Interviewer: What surface does the binder cover?

Designer: A patch of strands and loops, plus a neighbouring helix, on F420H2 dehydrogenase from Methanosarcinaceae. All structures and outcomes here are computed, not measured.

Interviewer: The target, possibly a single domain, is: MADCDLCGIALPTLVPVKVYKPKYAHSYPQGMWQGLCELCVSAAIRTKEEQTRTGSCGTAGTCQLCSSIERLYGVHISRPSFSQGEEKDTVYLCSRCLNSISDAKGEWDRDKAEHSHEHITRGHTVH

The starting nanobody, numbered sequentially, is: QVQLVESGGGLVQAGGSLRLSCAASGSTLGILTRGWYRQAPGKERELVAAISRSGSTNYADSVKGRFTISRDNAKNTVYLQMNSLKPEDTAVYYCNFERAYSGPSGVEAITYWGKGTPVTVSS

Structure prediction before any mutation:
């Protein structure tokens, strides 16, 4: 079990995302691996699609995934809440992180599709 | 297991061009990053260029405008076109693929390296 790096929900599996962090670029020039839950990935992709459609410039600030000072875009997520099961929040991510999440989603979906084909052939297993 | 095979290195005069290829064999599911590093004698290995599966690229400042990375997802192959070569580009060039998966302690990574292909640029 590990926590989603955006919403904090503990899950047995998380989507791997490689996040470029300028502070660590000497040792990790291509970025560092992080884990996000599927809901946060979907929320980030919705924000990326909206930004592409509207051409929004975003708001200056510190990215909540890579800590870079960039133009940021609001990602609407749900956090775990022991009183209500969930609580809504907005995290602000730069476009580089949104793009990294989109690439990760593509790889994640391909991996799931490969496993789904195996299950179709095994659906007739013996008693 | 992923195995990486580089080709296309060699000896070239300054101002010349080379095209490096890196072919991956085995399962490439979950490979998110593909790239080229280089290491000159007595120096640290440095990133030269990287490309994502979707085609997003990143280049070292020293090679921008001269080198172009590309990929062929169907062949699991990554290319580095090196133009306007300088003696400072002399190094062993290494292909790098990286995959990740979700383990018990979170995301874990496996890094694959080729054996390297030497490039020598003479003046």
């Amino acid at each position: 079990m590990a926590d989603c790096d955006l919403c904090g929900i503990a899950l047995p599996t998380l989507v791997p995302v490689k996040v470029y962090k300028p502070k660590y670029a000497h040792s990790y020039p291509q970025g560092m691996w992080q884990g996000l839950c599927e809901l946060c990935v979907s929320a980030a992709i919705r924000t990326k699609e909206e930004q592409t459609r509207t051409g929004s410039c975003g708001t200056a600030g510190t990215c909540q995934l890579c800590s870079s000072i960039e133009r940021l875009y609001g990602v609407h997520i749900s956090r775990p809440s022991f009183s209500q099961g969930e609580e809504k929040d907005t995290v602000y991510l730069c476009s580089r992180c949104l793009n990294s999440i989109s690439d990760a989603k593509g790889e994640w979906d391909r991996d799931k599709a490969e496993h789904s084909h195996e299950h179709i052939t095994r659906g007739h297993t013996v008693h | 297991q992923v195995q990486l095979v580089e080709s296309g290195g060699g000896l070239v005069q300054a101002g010349g061009s080379l095209r490096l290829s890196c072919a991956a064999s085995g399962s490439t599911l979950g490979i998110l990053t593909r790239g080229w590093y280089r290491q000159a004698p007595g120096k640290e290995r440095e990133l030269v260029a990287a490309i994502s599966r979707s085609g997003s690229t990143n280049y070292a400042d020293s090679v921008k405008g001269r080198f172009t990375i590309s990929r062929d997802n169907a062949k699991n192959t990554v290319y580095l076109q090196m133009n306007s070569l300088k003696p400072e580009d002399t190094a062993v060039y290494y292909c790098n693929f990286e995959r990740a998966y979700s383990g018990p302690s979170g995301v874990e990574a496996i890094t694959y390296w080729g054996k390297g292909t030497p490039v020598t640029v003479s003046s």

Each round changes the parent, the best design so far. Does putting threonine in place of Ser52 and arginine in place of Ser56 hurt or help?

Designer: It helps predicted binding, so this becomes the parent. In CDR2, Thr52 keeps serine's hydrogen bond to target Asp103 and adds packing. Ser56 had no steady partner, whereas Arg56 lies against target Asn99 and forms a salt bridge with Asp103.

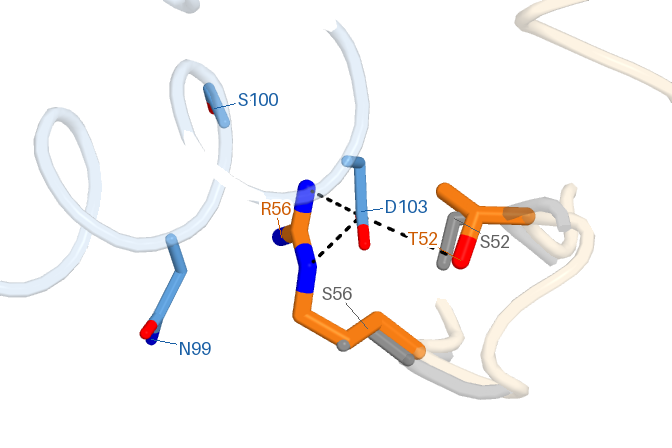
Positions 52 and 56 near target Asn99, Ser100 and Asp103, with old side chains gray, new ones orange and target residues blue. These views use one predicted model apiece and draw its polar contacts as dashes; the discussion ignores those that don't recur across predictions.

Interviewer: Tell me plainly: do isoleucine in place of Leu29, tyrosine in place of Leu32 and asparagine in place of Ser102 help or harm?

Designer: They help in the prediction, and all carry forward. In CDR1, Ile29 keeps target Glu114 and trades Arg110 for Asp111, while Tyr32 adds Pro16 to leucine's contacts with Trp33 and Glu107. In CDR3, Asn102 keeps the hydrogen bond to target Leu14's backbone and adds packing there. No single change can take the credit.

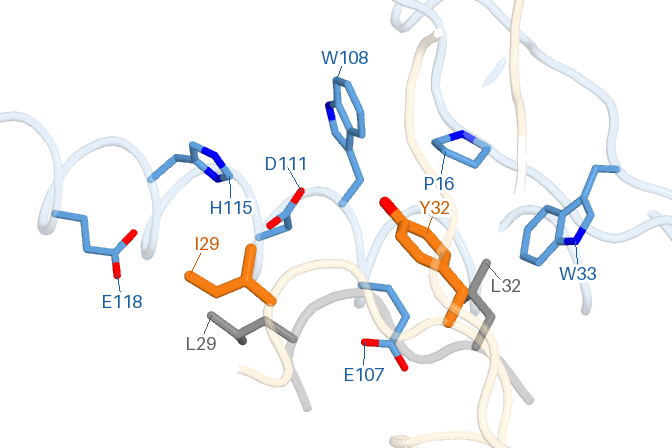
Tyrosine replacing Leu32 and isoleucine replacing Leu29, near target Pro16, Trp33, Glu107 and Asp111.

Interviewer: With serine in place of Arg56, is the binder stronger or weaker?

Designer: Weaker, as modelled. Serine hydrogen-bonds to target Asp103 but loses the salt bridge and the Asn99 contact, and binder Arg34 loses its bridge to Glu107. Arginine's reach and charge appear to matter, so it stays.

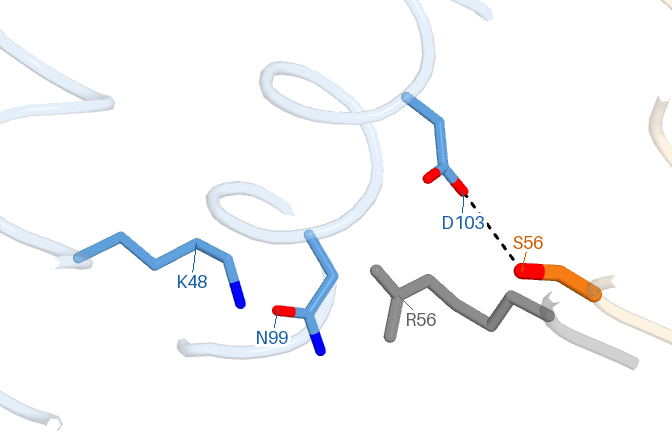
Serine replacing Arg56, near target Asn99 and Asp103.

Interviewer: Do tyrosine in place of Ala50 and serine in place of Thr111 hurt or help?

Designer: They hurt predicted binding. Tyr50 in CDR2 presses against target Gln30, which alanine only grazed, but the binder shifts and Tyr32 loses target Pro16 and Trp33. Position 111 in CDR3 has no steady contact either way, so I suspect the bulky tyrosine.

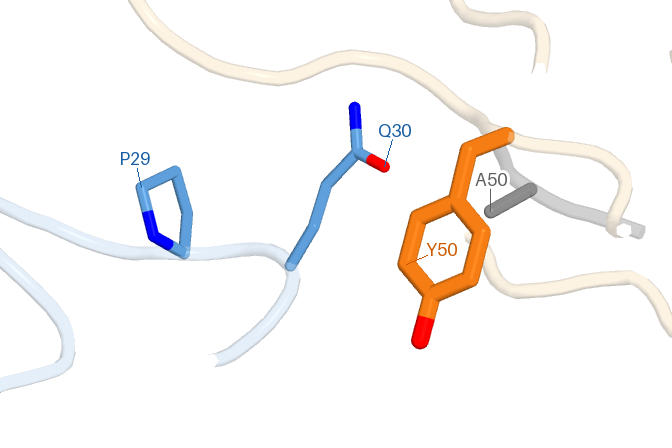
Tyrosine replacing Ala50, near target Pro29 and Gln30.

Interviewer: Do aspartate in place of Arg53, tyrosine in place of Glu98 and leucine in place of Pro104 help or harm?

Designer: They harm it badly: no reliable binding arrangement is predicted. In the parent, CDR2's Arg53 rests against target Glu107 and Arg110. In CDR3, Pro104 makes a backbone hydrogen bond with target Met1, and Glu98 bridges to Lys18 and hydrogen-bonds to Trp33. Tyrosine lacks the charge for that bridge, though any of the three could be responsible.

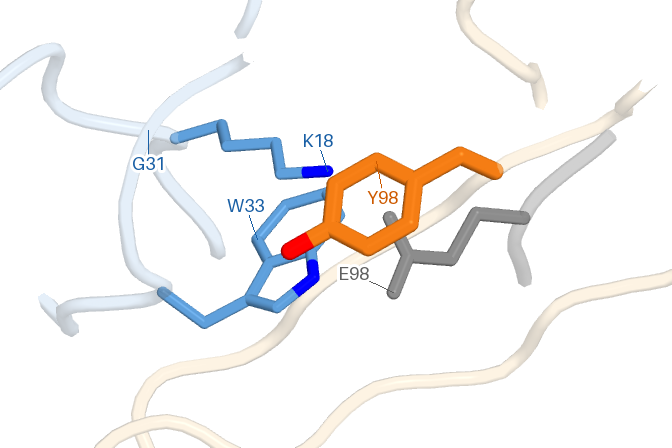
Tyrosine replacing Glu98, laid onto the parent's pose near target Lys18 and Trp33.

Interviewer: Does isoleucine in place of Val107 make a stronger binder or a weaker one?

Designer: A stronger one by prediction, and the new parent. This CDR3 residue keeps target Pro16 and Trp33, gives up Gln34, and gains Leu14 and Gly35. The extra carbon probably fills this largely nonpolar patch better.

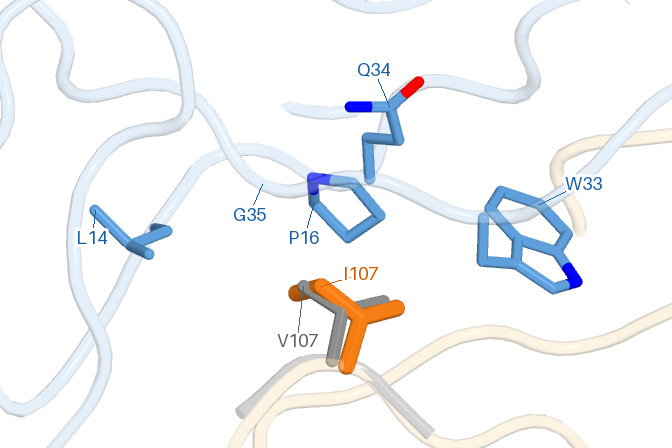
Isoleucine replacing Val107, among target Leu14, Pro16, Trp33, Gln34 and Gly35.

Interviewer: Do tyrosine in place of Arg34, threonine in place of Arg56 and valine in place of Asn102 hurt or help?

Designer: They hurt greatly, leaving no dependable predicted placement. Removing both arginines, CDR1's Arg34 included, takes away the salt bridges to target Glu107 and Asp103. Valine's side chain also cannot hydrogen-bond to Leu14's backbone. Those losses may compound.

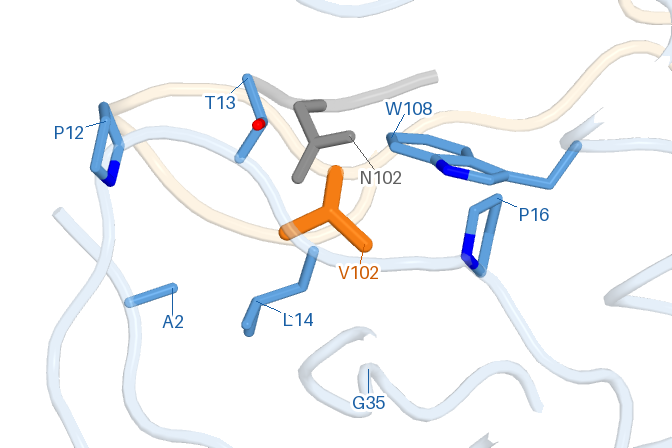
Valine replacing Asn102, near target Thr13 and Leu14.

Interviewer: Plainly, does alanine in place of Gly30 help or harm?

Designer: It harms computed binding. This CDR1 position goes from brushing target Asp111 to making a backbone hydrogen bond with it, but binder Ile29 loses Asp111 and Tyr32 loses Ala104. Glycine's flexibility may let its neighbours settle better.

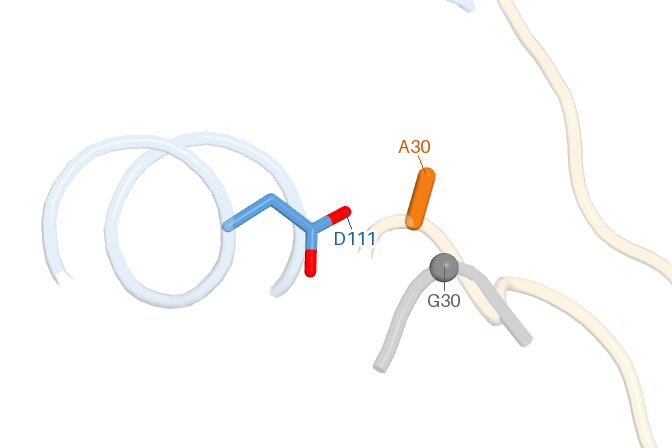
Alanine replacing Gly30, beside target Asp111.

Interviewer: Stronger or weaker with histidine in place of Ile29, glycine in place of Tyr32 and aspartate in place of Arg53?

Designer: Far weaker, the prediction says. His29 hydrogen-bonds to target Glu114, and Asp53 turns a like-charge encounter with Arg110 into a salt bridge. But Gly32 has no side chain to cover Pro16, Trp33, Ala104 and Glu107, and binder Thr33 and Arg34 lose their contacts. The new polar bonds apparently cannot compensate.

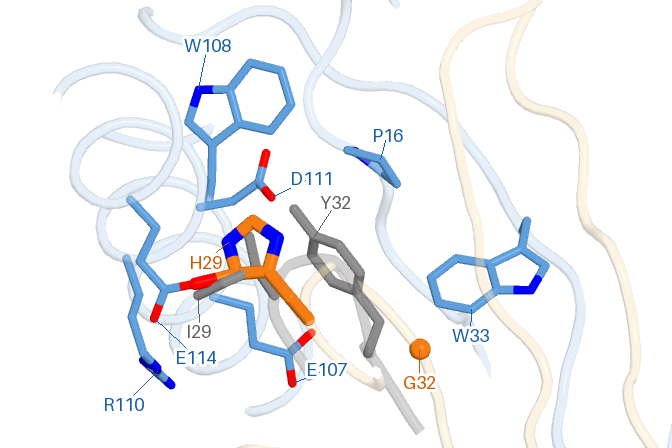
Glycine replacing Tyr32 and histidine replacing Ile29, near target Trp33, Glu107 and Glu114.

Interviewer: Do asparagine in place of Tyr32 and asparagine in place of Ile107 hurt or help?

Designer: They hurt severely, and the prediction finds no convincing fit. Both original residues cover target Pro16 and Trp33, whose rings are probably poorly served by small polar amides.

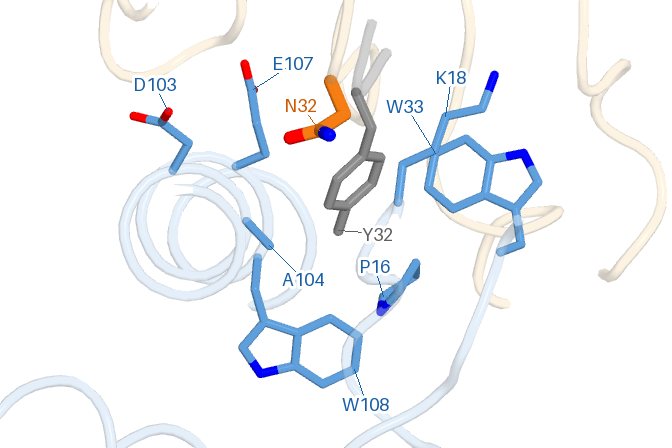
Asparagine replacing Tyr32, laid onto the parent's pose near target Pro16, Trp33 and Glu107.

Interviewer: Do aspartate in place of Ala50, phenylalanine in place of Glu98 and tyrosine in place of Ile107 help or harm?

Designer: They do great harm, with no trustworthy complex predicted. Phe98 cannot bridge to target Lys18, Tyr107 may overfill the space isoleucine occupies, and Asp50 brings charge to a spot beside Gln30. I cannot separate these effects.

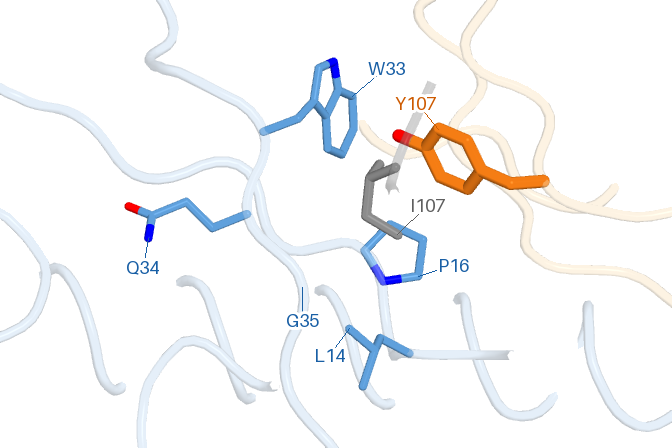
Tyrosine replacing Ile107, laid onto the parent's pose near target Leu14, Pro16 and Trp33.

Interviewer: Is the variant with phenylalanine in place of Ile29, serine in place of Asn102 and valine in place of Ile107 stronger or weaker?

Designer: Weaker, as computed. Phe29 keeps target Glu114 and reaches His115 but leaves Arg110 and Asp111. Both smaller CDR3 residues stop packing against target Leu14, although serine keeps the hydrogen bond. That fits isoleucine's earlier advantage over valine.

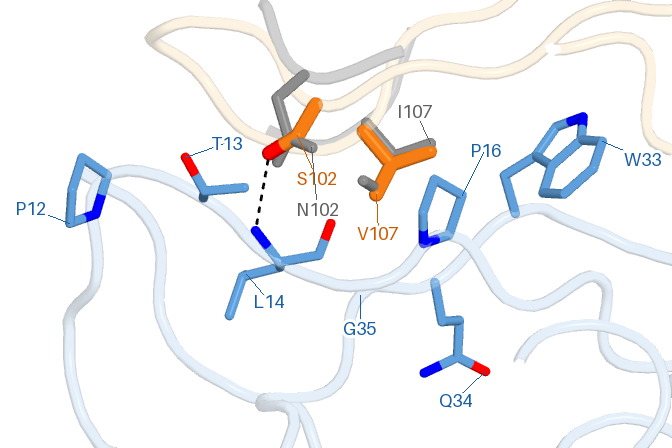
Valine replacing Ile107 and serine replacing Asn102, near target Thr13, Leu14, Pro16 and Trp33.

Interviewer: Do asparagine in place of Arg53 and glycine in place of Ala100 hurt or help?

Designer: They hurt predicted binding a great deal. Asn53 hydrogen-bonds to target Glu107 but loses Arg110. In CDR3, Gly100 only skims target Pro16 and Trp33, where alanine's methyl group rested. Lost packing at either position could outweigh relief from the like charges.

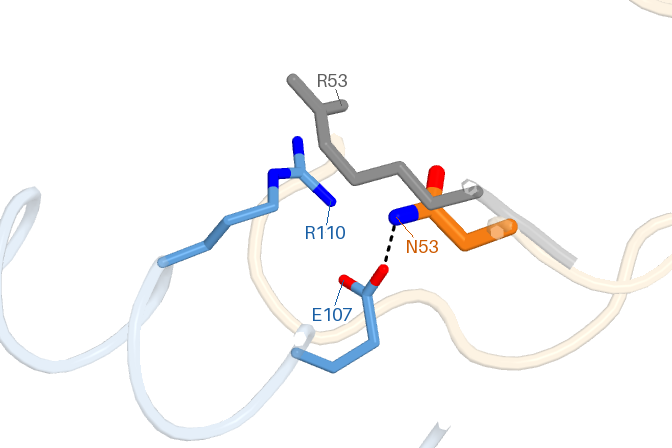
Asparagine replacing Arg53, near target Glu107 and Arg110.

Interviewer: Tell me whether histidine in place of Ser54 and leucine in place of Gly106 help or harm.

Designer: They harm it greatly; the modelled binder has no clear seat. CDR2's Ser54 hydrogen-bonds to target Asp103 in the parent, and CDR3's Gly106 grazes Ala2. Either larger residue might crowd the interface, and leucine could also restrict the loop's bend.

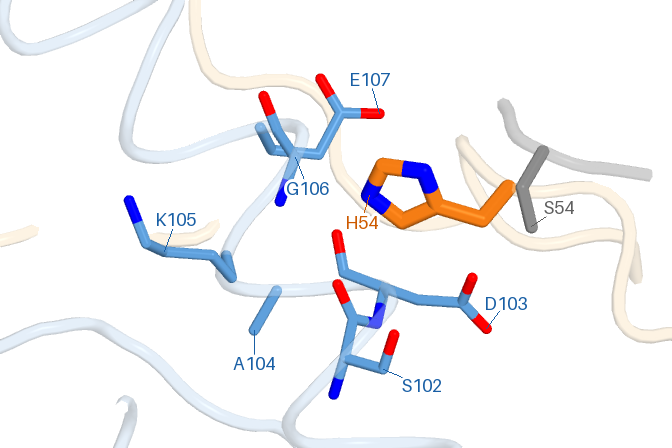
Histidine replacing Ser54, laid onto the parent's pose near target Ser102 and Asp103.

Interviewer: Stronger or weaker with valine in place of Ile31, arginine in place of Ser54 and glutamate in place of Ser105?

Designer: Weaker, by prediction. Position 31 in CDR1 and position 105 in CDR3 hardly meet the target before or after. Arg54 hydrogen-bonds to target Ser102 instead of Asp103, which may be the cost. A positive charge near an acid does not guarantee a salt bridge.

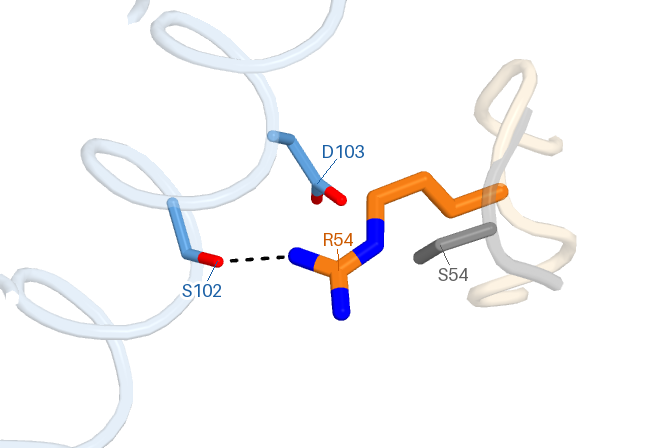
Arginine replacing Ser54, near target Ser102 and Asp103.

Interviewer: Do phenylalanine in place of Tyr32, isoleucine in place of Thr33 and serine in place of Asn102 hurt or help?

Designer: They hurt the predicted binding sharply. Phe32 retains none of tyrosine's steady contacts, Ile33 keeps target Lys18 but loses Trp33, and Ser102 again gives up packing against Leu14. Tyrosine's hydroxyl may help position its ring, but this round doesn't isolate that.

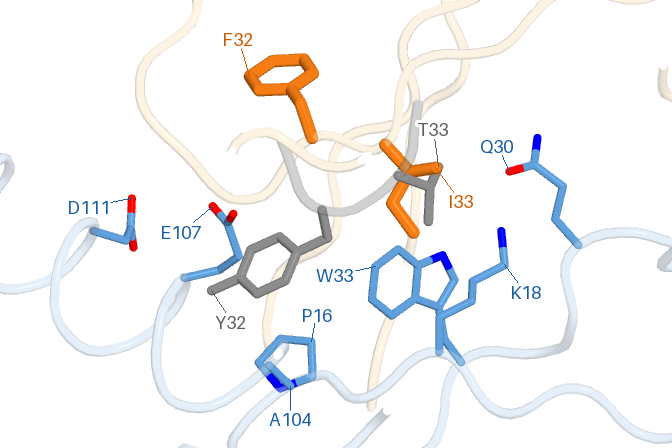
Phenylalanine replacing Tyr32 and isoleucine replacing Thr33, near target Pro16, Lys18, Trp33 and Glu107.

Interviewer: Which design comes out best?

Designer: The one carrying Ile29, Tyr32, Thr52, Arg56, Asn102 and Ile107. It is predicted to bind far better than the start, with a confidently modelled interface: QVQLVESGGGLVQAGGSLRLSCAASGSTIGIYTRGWYRQAPGKERELVAAITRSGRTNYADSVKGRFTISRDNAKNTVYLQMNSLKPEDTAVYYCNFERAYNGPSGIEAITYWGKGTPVTVSS

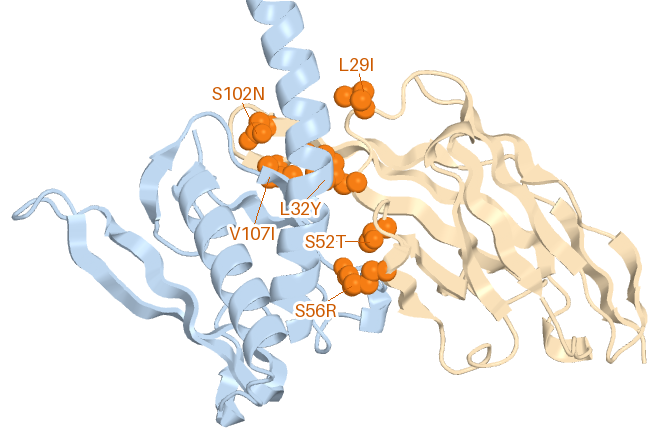
The final complex, with the target pale blue, the binder pale orange and side chains that differ from the start as orange spheres.

Interviewer: What does this target want from a binder?

Designer: The predictions favor close cover of target Pro16 and Trp33 by binder Tyr32, Ala100 and Ile107, with Glu98 pairing with Lys18 alongside. On the helix, they favor Arg56 and Arg34 opposite Asp103 and Glu107, small hydroxyl-bearing residues at 52 and 54, and packing from Ile29 and Arg53. At the edges, Asn102 bonds to target Leu14, while framework Tyr37 and Leu47 meet Gln30.

The support is clearest for Arg56, Ile107 and Gly30, each compared with an alternative on its own; the rest comes from grouped changes or contacts alone. The predictions argue against shrinking the side chains over Trp33, removing the existing salt bridges, adding bulk at 50 or 54, and trading packing for a new polar bond.